# Mutating a minibinder against sporulation protein YqfC

The target is sporulation protein YqfC from a Clostridia bacterium.

Target sequence: MAKKKSRVAQKTRQLQEQVVDLLEMPQDVLLDLPKLTMTGRQKLLLENHRGIIEYGLTRVRVKTTAGQLTILGEELLLKNLKPGEMLVEGKISSVTIED

Starting binder: QEYLIFPMKGKNPETGLPLILVIDPEENPPPMYIIVWKNGENELIEIEDKEEKLKYLDEALEYAEELMNSKSERLRNAGKEQYEIVKKLKEKVQ

All structures and binding outcomes here come from computation, not measurement.

## Step 1

Q: Do alanine in place of the binder's Pro31 and glutamine in place of its Asn42 affect binding?

A: They seem to: predicted binding improves, and this variant becomes the parent, the design that receives further mutations. Position 31 has no steady target contact. On strand 4, the longer Gln42 keeps the hydrogen bond to the backbone of target Ile52 but stops packing against that residue. Binder Ile5 and Trp37 now pack there, and Trp37 also bonds to its backbone. This rearrangement may explain the gain, though neither mutation can be credited alone.

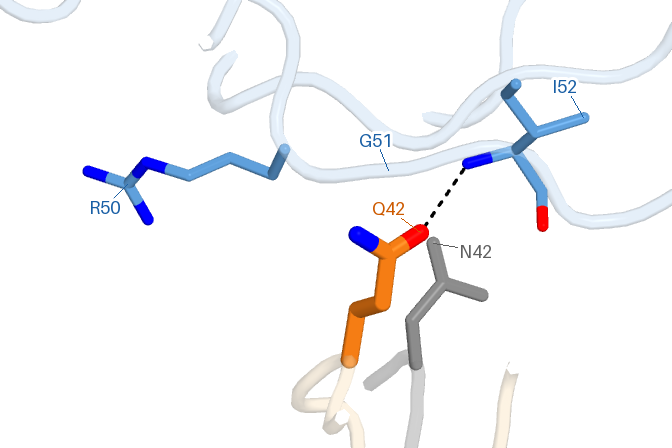
Glutamine (orange) in place of Asn42 (gray), with target Arg50, Gly51 and Ile52 (blue). Dashes in these pictures mark polar contacts in a single prediction; the text goes by what most predictions agree on, which may be fewer bonds.

## Step 2

Q: If the parent acquires aspartate in place of Gln1, lysine in place of Ile5 and asparagine in place of Ser72, which way does binding move?

A: Sharply downward, by prediction, so the parent stays. On strand 1, the binder's new lysine hydrogen-bonds to target Asn80 but gives up isoleucine's contact with target Tyr55. Asn72 still bonds to target Glu75, and position 1 has little contact to lose. The likeliest cause is a charge placed where hydrocarbon meets an aromatic ring.

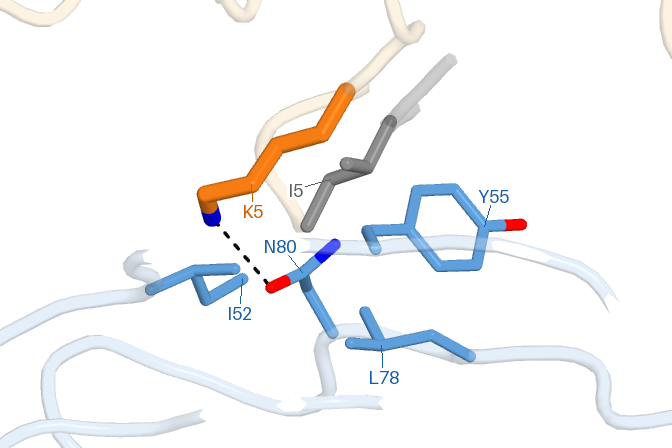
Lysine in place of Ile5, with target Ile52, Tyr55, Leu78 and Asn80.

## Step 3

Q: Might a binder with phenylalanine in place of Tyr63 bind more poorly?

A: No; it is predicted to bind better and becomes the parent. The tyrosine, on helix 1, only grazes target Tyr55, Leu57 and Leu77. Phenylalanine settles against Leu57, while binder Leu67 gains contact with Leu77. Removing the polar hydroxyl probably lets the helix fit these greasy leucines more closely.

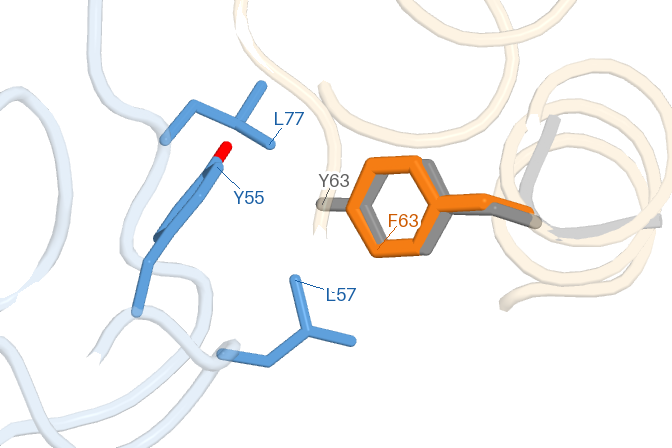
Phenylalanine in place of Tyr63, with target Tyr55, Leu57 and Leu77.

## Step 4

Q: Does leucine in place of the binder's Met32 affect binding?

A: It doesn't appear to: predicted binding is about the same, and the parent keeps methionine. Neither side chain at this strand 3 position touches the target consistently, which may be why the swap matters so little.

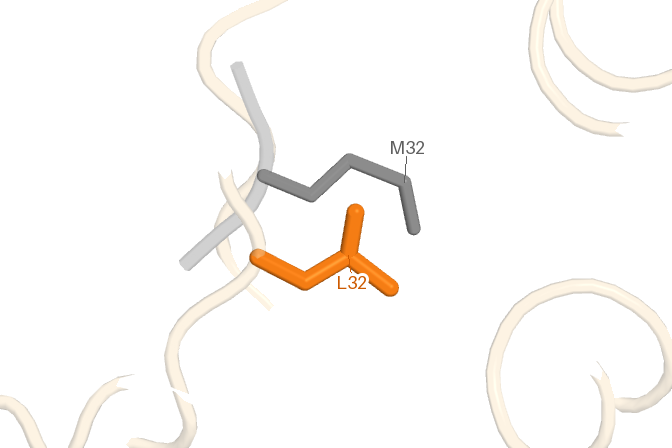
Leucine in place of Met32, with no target residue near enough to draw.

## Step 5

Q: Suppose the parent takes glutamate in place of Gln42 and leucine in place of Ala78. Where does binding go?

A: Far downward in the prediction, and both are dropped. The contacts do not explain it: Glu42 keeps glutamine's interactions, while binder Leu78, on helix 2, and Phe63 both gain packing against target Leu77. Holding a charge near the target backbone could be costly, as could fitting in the larger leucine.

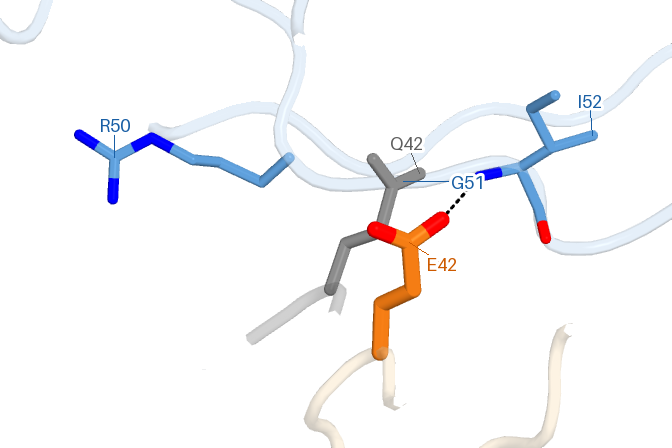
Glutamate in place of Gln42, with target Arg50, Gly51 and Ile52.

## Step 6

Q: Should we expect poorer binding with serine in place of the binder's Pro7 and aspartate in place of its Ser72?

A: Yes, much poorer binding is expected, and the parent stands. The variant cannot be placed reliably on the target. In the parent, Pro7 on strand 1 rests against target Tyr55, and loop residue Ser72 hydrogen-bonds to target Glu75. Serine may offer the aromatic ring too little nonpolar surface, and aspartate may repel the glutamate.

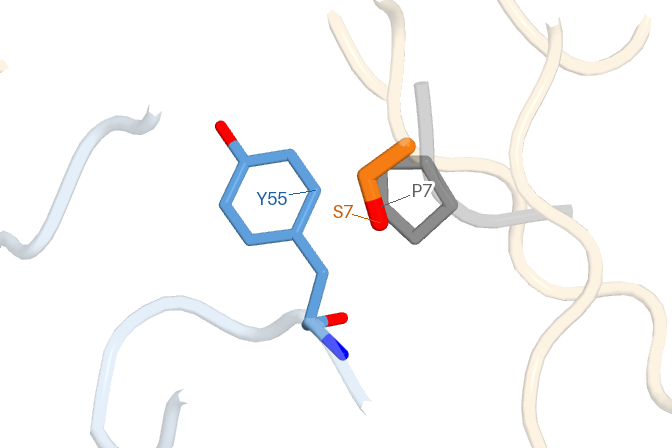
Serine in place of Pro7, overlaid on the parent's pose, with target Tyr55.

## Step 7

Q: Does it matter if the binder has valine in place of Tyr3, valine in place of Leu67 and arginine in place of Leu75?

A: It seems to: modelled binding weakens, so none is kept. The binder shifts, and its loop residue Val3 meets target Leu22 and Asn80. However, the shorter Val67 on helix 1 loses target Leu57 and only brushes Leu77. Arg75 on helix 2 bonds to the backbone of target Glu75 but leaves Leu77. The lost leucine packing plausibly outweighs the new contacts.

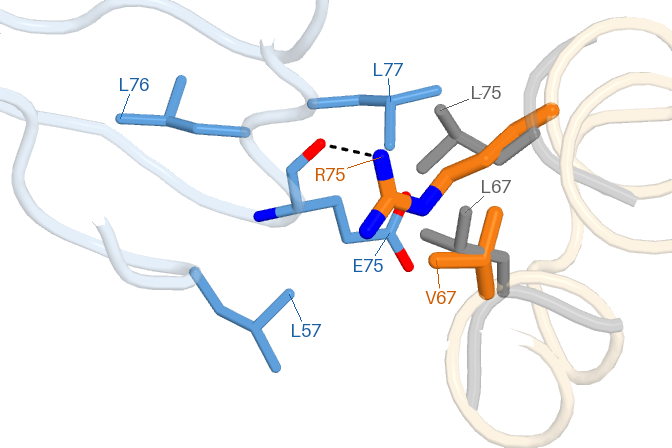
Arginine in place of Leu75 and valine in place of Leu67, with the parent overlaid on the new pose, beside target Leu57, Glu75 and Leu77.

## Step 8

Q: Give the parent asparagine in place of both Gln1 and Glu2, and isoleucine in place of Ala60. Which way does binding move?

A: Downward, the prediction says, and the parent is unchanged. The two terminal residues touch the target lightly at most, and position 60 on helix 1 makes no steady contact. Yet binder Leu67 loses its packing with target Leu77, as does binder Ser72 with target Glu75. Perhaps the bulkier isoleucine nudges the helices.

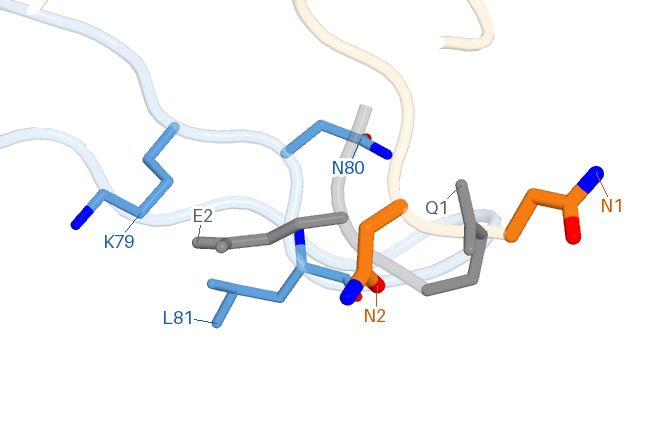
Asparagine in place of Gln1 and Glu2, with target Lys79, Asn80 and Leu81.

## Step 9

Q: Might the binder fare worse with leucine in place of Gln1, arginine in place of Phe63 and isoleucine in place of Leu75?

A: Yes, poorer binding is expected, and the variant is set aside. Ile75 preserves leucine's contacts, and position 1 loses only glancing ones. Arg63, though, has no steady contact where phenylalanine meets target Leu57, and binder Leu67 loses target Leu77. A charged side chain probably suits this hydrophobic patch badly.

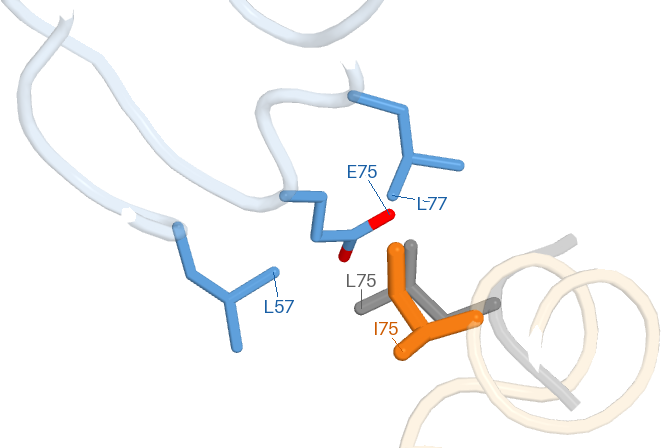
Isoleucine in place of Leu75, with target Leu57, Glu75 and Leu77.

## Step 10

Q: Does binding change when the binder has arginine in place of Phe6, leucine in place of Met8 and serine in place of Gly10?

A: Apparently so: computed binding improves, and all three enter the parent. Position 6 on strand 1 only skims target Tyr55 before and after, and loop positions 8 and 10 make no steady contact. Elsewhere, binder Phe63 gains target Leu77 while binder Leu17 loses target Ile53. The benefit may be indirect; the mutated residues' own contacts do not explain it.

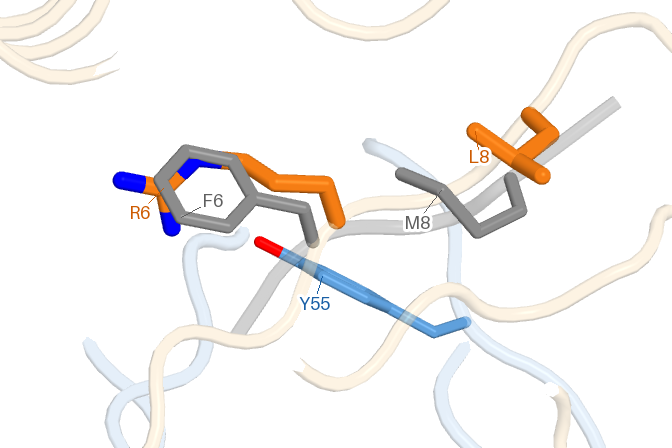
Arginine in place of Phe6 and leucine in place of Met8, with target Tyr55.

## Step 11

Q: Imagine the parent with serine in place of Ile5, tyrosine in place of Gln42 and histidine in place of Glu43. Where does binding head?

A: Steeply downward, by prediction, so the parent remains. No dependable bound arrangement emerges. Three interactions are at risk together: Ile5's packing with target Tyr55, Leu78 and Asn80, Gln42's bond to the target backbone, and the salt bridge from Glu43 on strand 4 to target Lys5. Their shares cannot be separated.

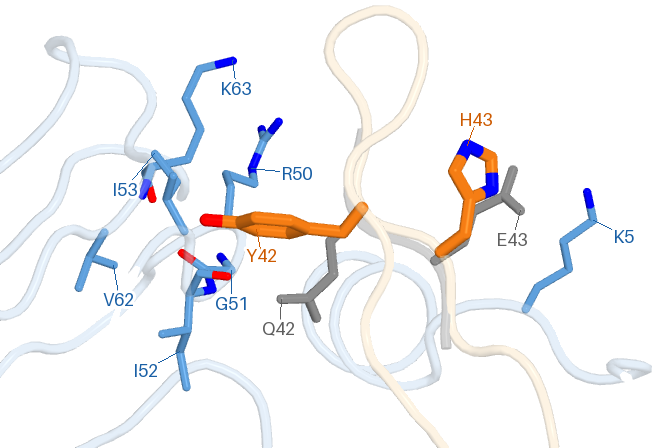
Tyrosine in place of Gln42 and histidine in place of Glu43, overlaid on the parent's pose, with target Lys5, Gly51 and Ile52.

## Step 12

Q: Would a binder with glutamine in place of Glu2, lysine in place of Glu46 and methionine in place of Leu75 bind more poorly?

A: No; predicted binding is similar, and the parent is retained. Gln2 rests against target Leu81, and position 46 on strand 4 has no steady contact. Met75 covers target Glu75 and Leu77 as leucine does, suggesting that another flexible hydrophobic side chain can serve here.

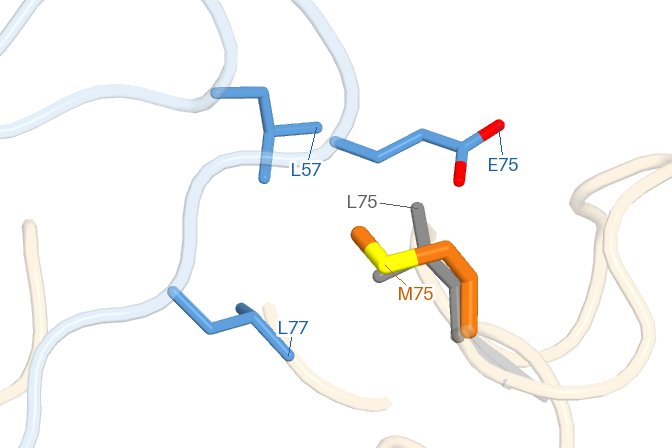
Methionine in place of Leu75, with target Leu57, Glu75 and Leu77.

## Step 13

Q: Do lysine in place of the binder's Glu52 and leucine in place of its Arg74 affect binding?

A: They seem to: predicted binding weakens greatly, and neither is kept. Arg74 on helix 2 holds target Glu75 through a salt bridge and a hydrogen bond to its backbone, and leucine's side chain can make neither. The binder shifts, its Ser72 losing the bond to Glu75 and its Leu75 leaving target Leu77. Binder position 52 has no steady contact, so losing the arginine is the likelier cause.

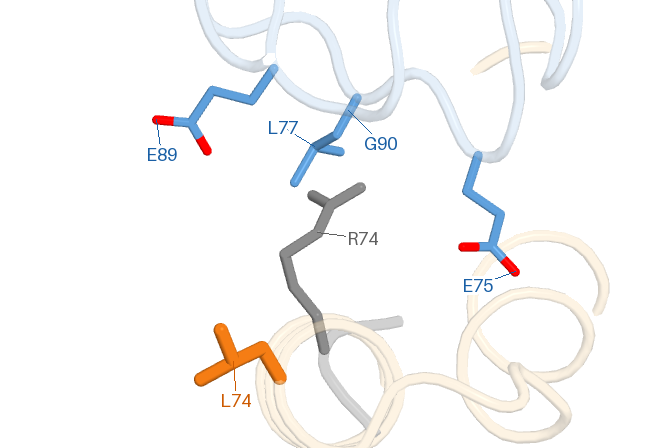
Leucine in place of Arg74, with target Glu75, Leu77 and Glu89.

## Step 14

Q: If the parent takes arginine in place of Leu17 and isoleucine in place of Gln42, which direction does binding take?

A: A large drop is predicted, and both are discarded. Loop residue Arg17 trades packing against target Glu54 for a salt bridge, but sits near the like charge of target Arg61. Ile42 touches target Gly51 and Lys63, yet its side chain cannot hydrogen-bond to the backbone of target Ile52. The binder moves, and its Trp37 loses Gly51 and Ile52. Repulsion and lost hydrogen bonds may both contribute.

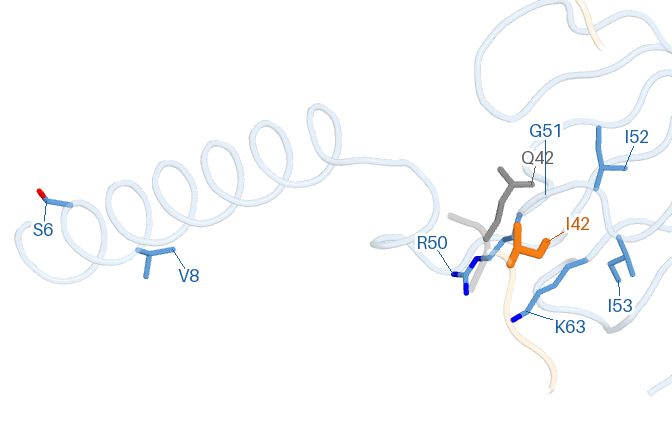
Isoleucine in place of Gln42, with target Gly51, Ile52 and Lys63.

## Step 15

Q: Might the binder do worse with phenylalanine in place of both Ile20 and Gln42, and lysine in place of Glu66?

A: Yes, far poorer binding is expected, and the parent stays. The variant's placement is too uncertain to read contacts from. In the parent, Ile20 on strand 2 lies against target Ile52 and Glu54, while Glu66 on helix 1 hardly reaches target Leu57. The rings may crowd the interface, and Phe42 lacks glutamine's hydrogen-bonding amide.

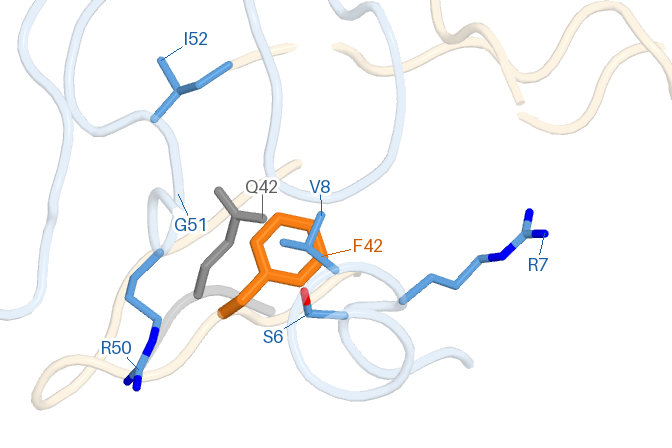
Phenylalanine in place of Gln42, overlaid on the parent's pose, with target Arg50, Gly51 and Ile52.

## Step 16

Q: Does phenylalanine in place of the binder's Ile20 affect binding by itself?

A: It seems to: computed binding weakens sharply, so isoleucine stays. Again there is no trustworthy model of the complex. The space beside target Ile52 and Glu54 probably fits a compact branched side chain but not a ring. This mutation could account for the loss in step 15, leaving its companions' effects unknown.

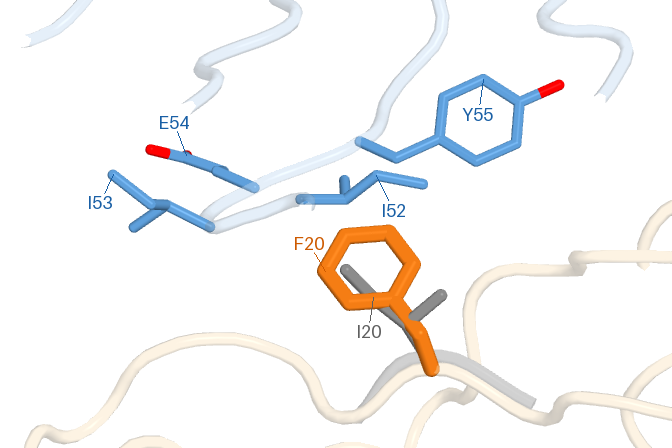
Phenylalanine in place of Ile20, overlaid on the parent's pose, with target Ile52, Glu54 and Tyr55.

## Step 17

Q: With threonine in place of the parent's Ile5 and aspartate in place of its Glu46, where does binding move?

A: Far downward, by prediction, and neither is adopted. Thr5 keeps target Leu78 and hydrogen-bonds to target Asn80, but loses target Tyr55. Binder Tyr3 gains contacts, while Gln42 lets go of target Gly51 and Ile52, and Phe63 of target Leu77. Position 46 still has no steady contact. As in step 2, a bond to Asn80 appears a poor exchange for hydrophobic packing.

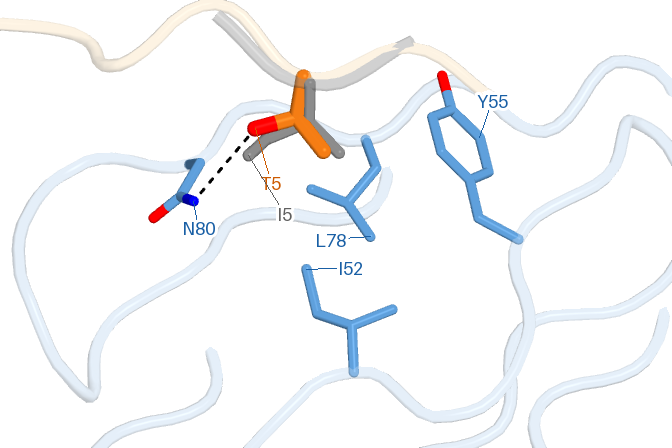
Threonine in place of Ile5, with target Ile52, Tyr55, Leu78 and Asn80.

## What this target wants from a binder

The best design is the parent from step 10, predicted to bind far better than the start, with a confidently modelled interface. It carries Ala31 and Gln42 from step 1, Phe63 from step 3, and Arg6, Leu8 and Ser10 from step 10.

Final binder: QEYLIRPLKSKNPETGLPLILVIDPEENPPAMYIIVWKNGEQELIEIEDKEEKLKYLDEALEFAEELMNSKSERLRNAGKEQYEIVKKLKEKVQ

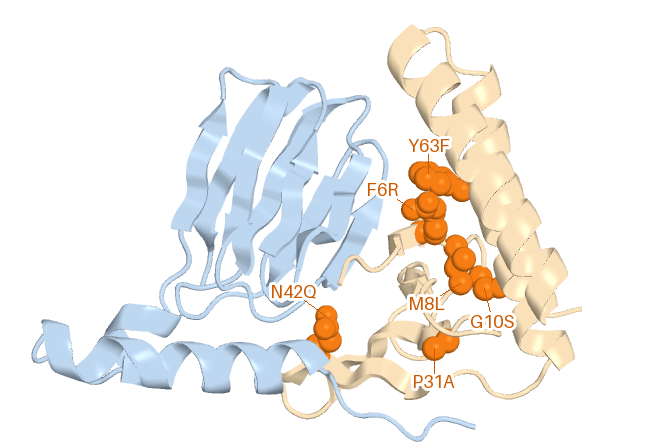
The final complex, with the target pale blue, the binder pale orange and side chains that differ from the start as orange spheres.

The predictions favor compact nonpolar side chains on the binder's strands: Ile5 and Pro7 against target Tyr55, and Ile20 against target Ile52 and Glu54. On the helices, they favor hydrophobic cover for target Leu57 and Leu77 from Phe63, Leu67 and Leu75, with methionine apparently tolerated at 75.

The favored polar groups have specific partners. Binder Trp37 and Gln42 hydrogen-bond to the backbone of target Ile52, binder Ser72 and Arg74 hold target Glu75, and binder Glu43 pairs with target Lys5.

Single mutations argue against phenylalanine at binder position 20 and tyrosine at 63. Less certainly, because the mutations come in groups, the predictions disfavor polar or charged residues at 5, arginine at 17, 63 or 75, an acid at 72, a shorter side chain at 67, and giving up Pro7, Gln42 or Arg74.